# A helical minibinder against a YafQ family toxin

The surface covered by this 89-residue minibinder lay near the N-terminus of a bacterial YafQ family toxin, part of a type II toxin-antitoxin system. It took in the beginning of the chain, a short strand and the neighbouring helices, and it offered both nonpolar and charged side chains.

Target sequence: MLTPEKSTQFKRDQRKAEKQGKDFAKLRDVIKLLLEEKPLPQKCVDHLLSGNWKGYRDCHIENDWVLIYKIDKSQKVLLLQRLGSHAELFG

Starting binder sequence: SEAAKEAIVQSVSDKLVAALKKSVAAIDGKDGSLDRQIAAKEAAGEGESPEGKALKAALGRTLMAFMQNLDDYADNKKKVLAEVRRALQ

Predicted structure:
Amino acid sequence: MLTPEKSTQFKRDQRKAEKQGKDFAKLRDVIKLLLEEKPLPQKCVDHLLSGNWKGYRDCHIENDWVLIYKIDKSQKVLLLQRLGSHAELFG
Amino acid sequence: SEAAKEAIVQSVSDKLVAALKKSVAAIDGKDGSLDRQIAAKEAAGEGESPEGKALKAALGRTLMAFMQNLDDYADNKKKVLAEVRRALQ
């Protein structure tokens, strides 16, 4: 099982998502699978990012609610980097 | 030796990861039960009843506790490993 870490930006994103009333049950389910190193459901559209995000992955918690994360396999760390809409994270 | 010290640090780290794994596994039993009870209330048209609302509030508290446990685990791991390294000097 990976060790979870939150970026400073993710902590801020999380607080914003809480105020927006986002469905944290769906976020919990995704984080649990990632910690256990299990595949995400196909509907999450989990994929590698490129460019400025090289080394990071993008998955969809639900429509237009995105988790950007990175797995450091040597340290066994799941880094939760960003959480938000496509426009907020990429726009 | 330095290798022996790092093995001890790794052993402590492994125990902390095992504790997280146990905590994560316990969520399936509790949250899954609340998810099913909420779905049953919604199917019965009772999602906005006092019982339906109470179930949703209970799930919300469990989800917030899960997110807080991730923070506490990361902070506690750093603290514990730093203490172990000091003790091995």

All structures and outcomes described here were computed, not measured.

In the starting model, the binder's first helix ran past target M1 and P4 and formed salt bridges with target K32 and R28. Its second helix lay against target F24, A25, R28 and I31 and continued along the strand bearing T3, P4 and K6. Each step edited the best design so far, called the working design, and was judged against it.

## The target's N-terminus and adjoining strand

Step 1 was L20F, and with this edit the complex was predicted to form far more readily. Binder L20, on the first helix, had rested against target M1 and P4. Phenylalanine kept both partners and also reached target L35, which suggested that the larger ring filled a nonpolar space that leucine had only partly occupied. L20F was carried forward.

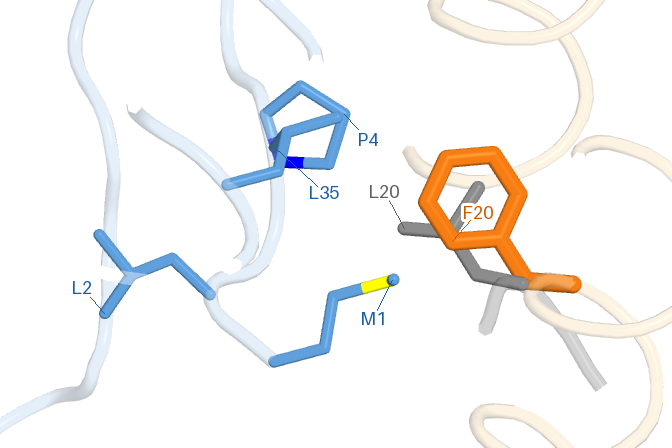
L20F beside target M1, L2, P4 and L35, with the old side chain in gray, the new one in orange and target residues in blue. These views use one predicted model apiece and draw its polar contacts as dashes; only those that persist from model to model count as bonds in the text.

With K21M, in step 2, the binder was predicted to grip the target less well. Lysine and methionine at this first-helix position both lay against target M1, so the more hydrophobic side chain found no new partner. Elsewhere, binder Y73 even gained a hydrogen bond to target T3. The contacts did not explain the decline, and K21 stayed.

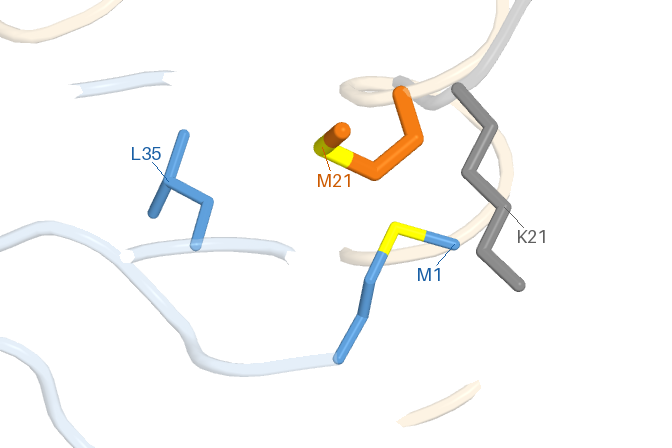
K21M with target M1 and L35.

Step 3 compared the working design with its Y73H variant, and the better predicted binder was the variant, by a wide margin. Binder Y73, on the second helix, had touched target T3 and P4. Histidine gave up P4 but stayed against T3 and formed a hydrogen bond to it, while binder V17 and K77 regained contact with target M1 and T3, respectively. The compact polar ring may have fitted beside the strand more comfortably than tyrosine. Y73H joined the working design.

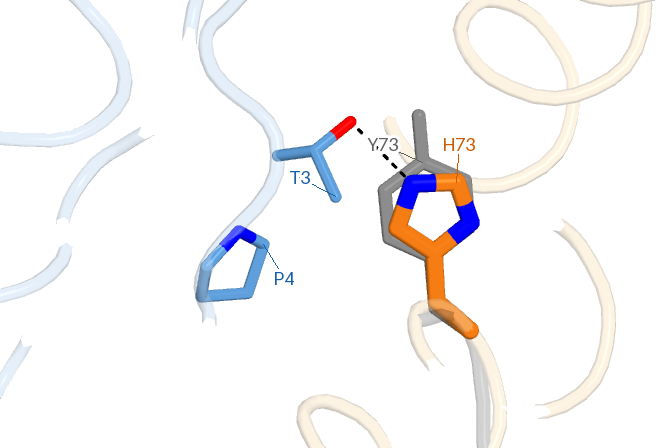
Y73H with target T3 and P4.

The V17F variant of step 4 was expected to bind far more weakly than the working design. On the first helix, binder V17 had touched only target M1, whereas phenylalanine also reached L2. At the same time, binder H73 lost both its hydrogen bond and its packing with target T3, and binder K77 no longer leaned on that residue. A rigid, bulky ring was perhaps hard to accommodate at the end of the target chain, although the lost contacts alone need not account for so large a penalty. V17 was retained.

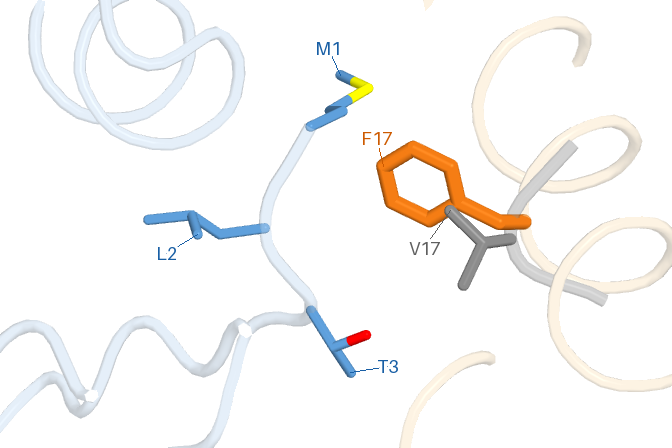
V17F with target M1, L2 and T3.

In step 5 the binder underwent F20M+L63V, one edit on each of the two interface helices, and its complex was predicted to form far less readily. Binder M20 still met target M1 and P4 but fell short of L35. Binder V63, though smaller than leucine, kept target F24, A25 and R28 as neighbours. Binder M67 also parted from target Q14, and binder H73 from target T3. The loss of L35 agreed with the reading of step 1, but the cost could not be divided between the edits. Neither was kept.

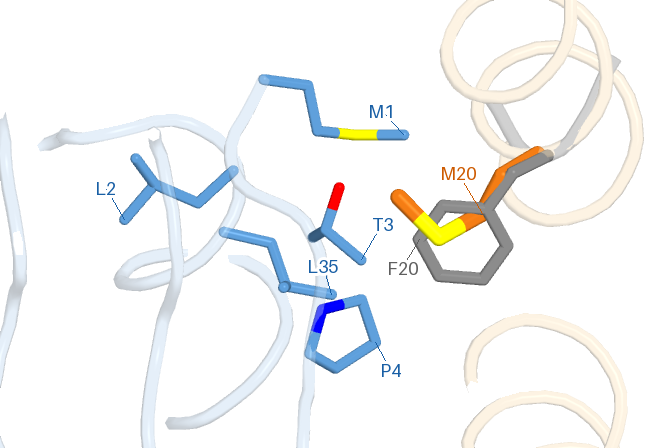
F20M with target M1, L2, T3, P4 and L35.

## Polar contacts at target K32 and T3

With D28E, in step 6, the modelled grip on the target was about the same. Binder D28, on the first helix, had lain against target K32 and formed a salt bridge with it, and glutamate did likewise. The flexible lysine could presumably meet a carboxylate at either distance. The working design kept D28.

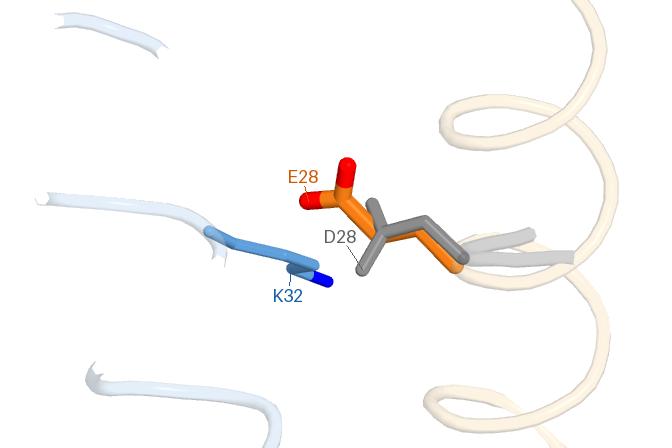
D28E with target K32.

Step 7 set the K77Y variant against the working design, and neither emerged as the better predicted binder. Binder K77, on the second helix, had both touched target T3 and formed a hydrogen bond to it. Tyrosine preserved only the packing, while neighbouring binder K78 gained a salt bridge with target E5. Either these changes offset each other or the hydrogen bond was worth little. K77 remained.

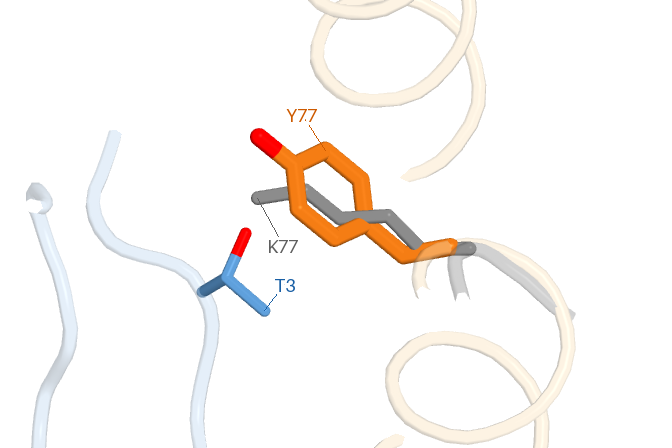
K77Y with target T3.

## Around target R28 and back to M1

In step 8, the L63K variant was expected to bind far more weakly than the working design. From the second helix, binder L63 had nestled against target F24, A25 and R28, but lysine touched only A25. The salt bridge from binder D35 to target R28 also disappeared, although binder V24 gained contact with target K32. The likely trouble was twofold: nonpolar packing was lost, and a positive charge was placed near an arginine. The edit was discarded.

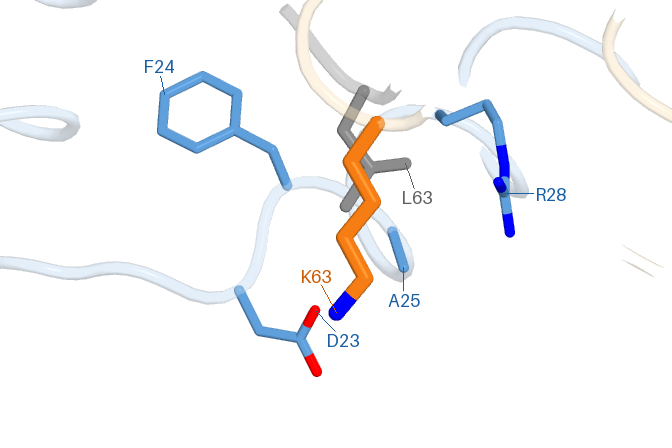
L63K with target D23, F24, A25 and R28.

When the binder underwent D31G+G32K in step 9, its complex was predicted to form more readily. Both positions lay on the first helix. Binder D31 had formed a salt bridge with target R28, which glycine scarcely reached, and binder position 32 had no lasting partner before or after. Binder V24 picked up a contact with target K32 as binder F66 lost one, and binder D28 came near the similarly charged target D29.

These contacts offered no clear reason for the gain. A change in local charge or backbone shape may have contributed, but neither edit was tested alone. Both were carried forward.

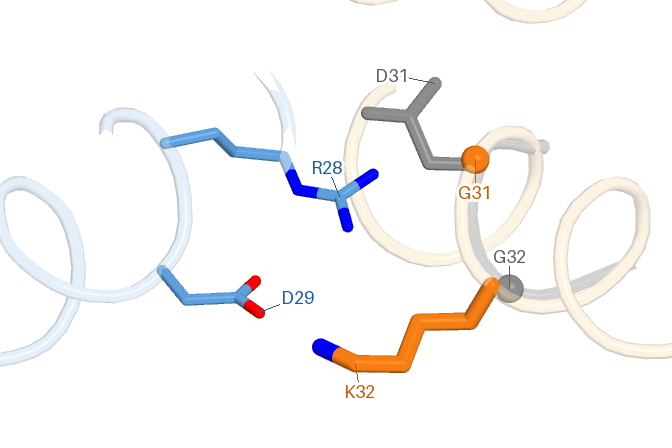
D31G+G32K with target R28 and D29.

With K21T, in step 10, the binder was predicted to hold the target about as well as before. Threonine touched target M1 just as lysine had. Taken with step 2, this suggested that binder position 21 needed neither a positive charge nor a long side chain, and that polar residues suited it better than methionine. K21 was left in place.

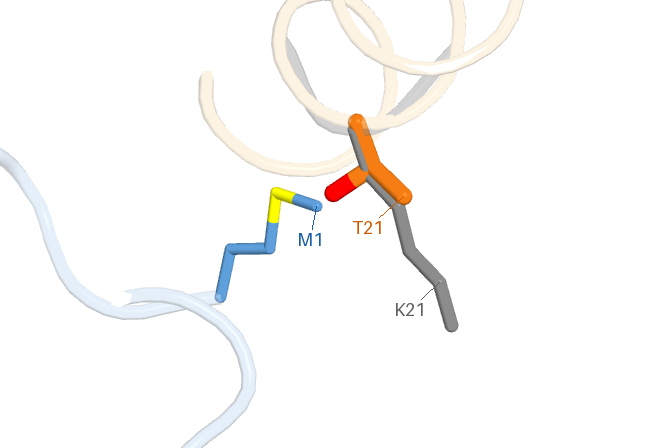
K21T with target M1.

Between the working design and the D35E variant of step 11, the predictions favored the variant. Binder D35, on the first helix, already formed a salt bridge with target R28, and glutamate maintained it. The new contacts belonged to binder K32, which paired with target D29 and lay along target R28, despite bringing two positive charges close. Glutamate's extra methylene may have allowed the bridge to persist in a geometry that also brought this lysine into play. D35E was adopted.

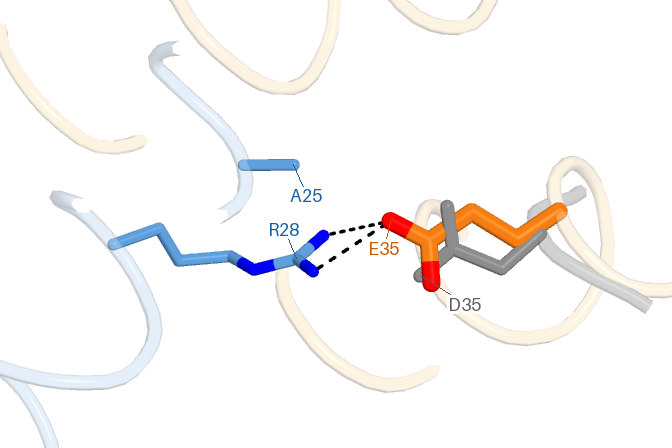
D35E with target A25 and R28.

## The nonpolar face and its margins

The V24E+F66S variant of step 12 was expected to bind more weakly than the working design. Binder V24, on the first helix, had touched target M1 and K32. Glutamate lost M1 and placed its negative charge near target E36. On the second helix, binder F66 had covered target R28 and I31, whereas serine only grazed R28. Reduced nonpolar burial and charge repulsion were both plausible causes, and their shares could not be separated. Both edits were dropped.

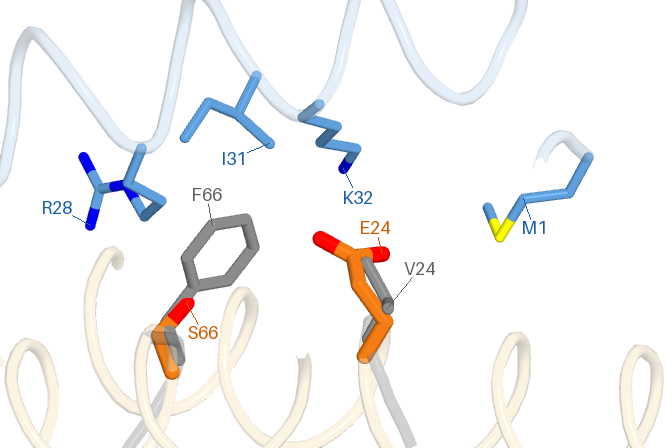
V24E+F66S with target M1, R28, I31 and K32.

After V17M, in step 13, the complex was predicted to form about as readily as before. Methionine, like valine, rested on target M1. Binder H73 and K77 lost the same contacts with target T3 as in step 4, this time without evident cost. The earlier penalty therefore seemed more likely to reflect the shape of phenylalanine than those losses, and the H73 hydrogen bond was probably not the whole explanation of step 3. V17 stayed.

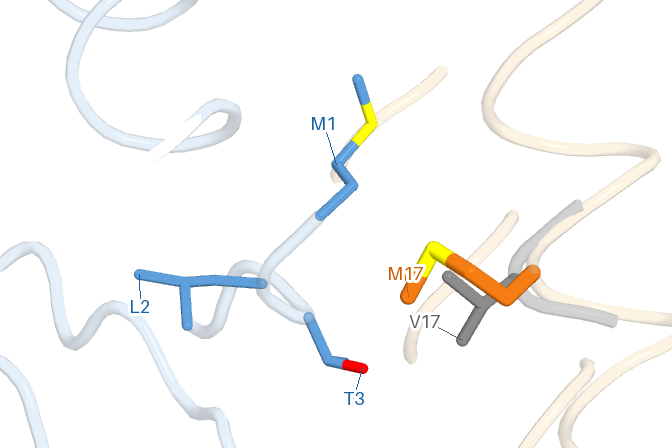
V17M with target M1, L2 and T3.

With M64I, in step 14, the computed grip was essentially unchanged. Binder M64 had reached from the second helix to target E18 and F24, while the shorter, branched isoleucine made no persistent contact. Binder K32 also slipped off target R28. These contacts apparently contributed little, perhaps because binder L63 and M67 already covered target F24. The edit was not taken up.

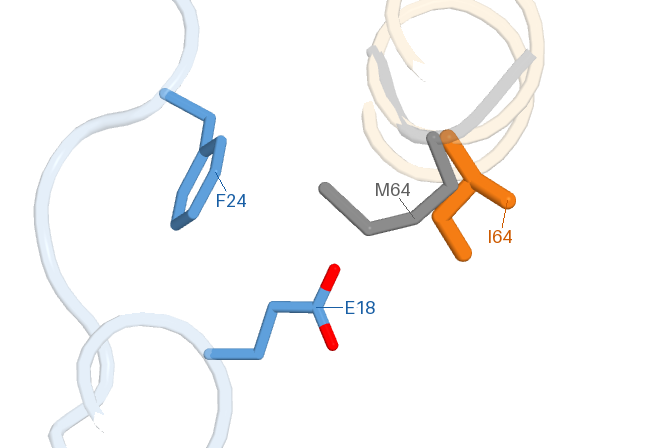
M64I with target E18 and F24.

Step 15 tested L70A, and of the two designs the working design was the better predicted binder. Binder L70, on the second helix, had spanned target P4, K6 and I31, linking the strand to a helix. Alanine reached only P4 and probably left a gap between these two parts of the surface. L70 was retained.

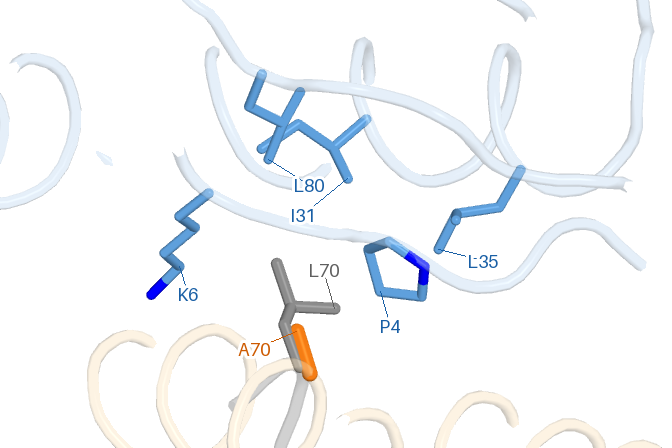
L70A with target P4, K6, I31, L35 and L80.

The A40E variant of step 16 was expected to bind about as tightly as the working design. Neither alanine nor glutamate at this first-helix position made a lasting contact with the target, so the added charge probably lay too far away to matter. A40 remained.

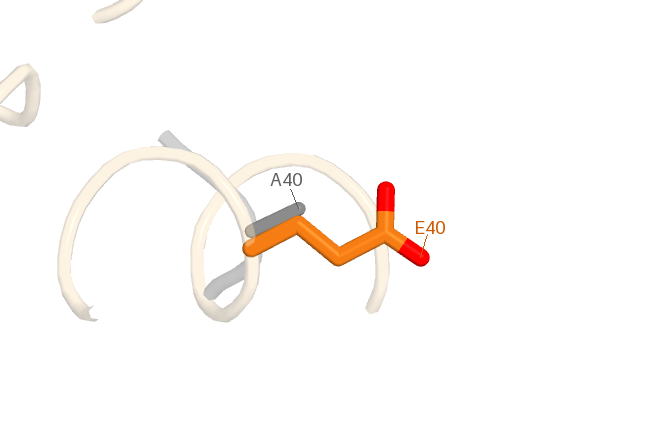
A40E, with no target residue near enough to be drawn.

## The interface as a whole

The best design overall was the one reached in step 11, carrying L20F+D31G+G32K+D35E+Y73H. It was predicted to bind far better than the starting design, and its interface was modelled with confidence.

Final binder sequence: SEAAKEAIVQSVSDKLVAAFKKSVAAIDGKGKSLERQIAAKEAAGEGESPEGKALKAALGRTLMAFMQNLDDHADNKKKVLAEVRRALQ

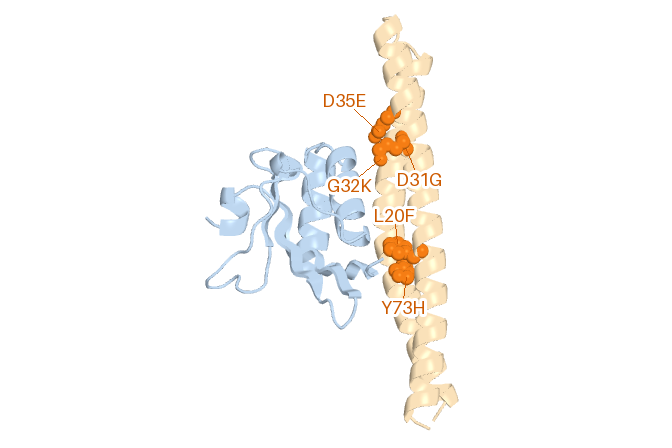
The whole final complex, with the target in pale blue, the binder in pale orange and the side chains that differ from the start as orange spheres.

The predictions favored a binder that filled the target's nonpolar face with substantial hydrophobic side chains: F20 against target M1, P4 and L35, L63 against target F24, A25 and R28, and L70 across target P4, K6 and I31. Binder V24 and F66 belonged to the same layer, though they were tested only together. Binder M67, which touched target F10, Q14, F24, L27 and I31, and binder D71, which paired with target K6, were never varied, so their importance rested on the models alone.

Around this core, the predictions favored histidine at binder position 73 beside target T3, glutamate at binder position 35 opposite target R28, and the binder pair G31 and K32. Either acidic residue served at binder position 28, and binder positions 40, 64 and 77 tolerated the replacements tried. The changes to avoid in the binder were a bulky ring at 17, methionine at 21, a positive charge at 63, a very short side chain at 70, and the paired edits F20M+L63V and V24E+F66S.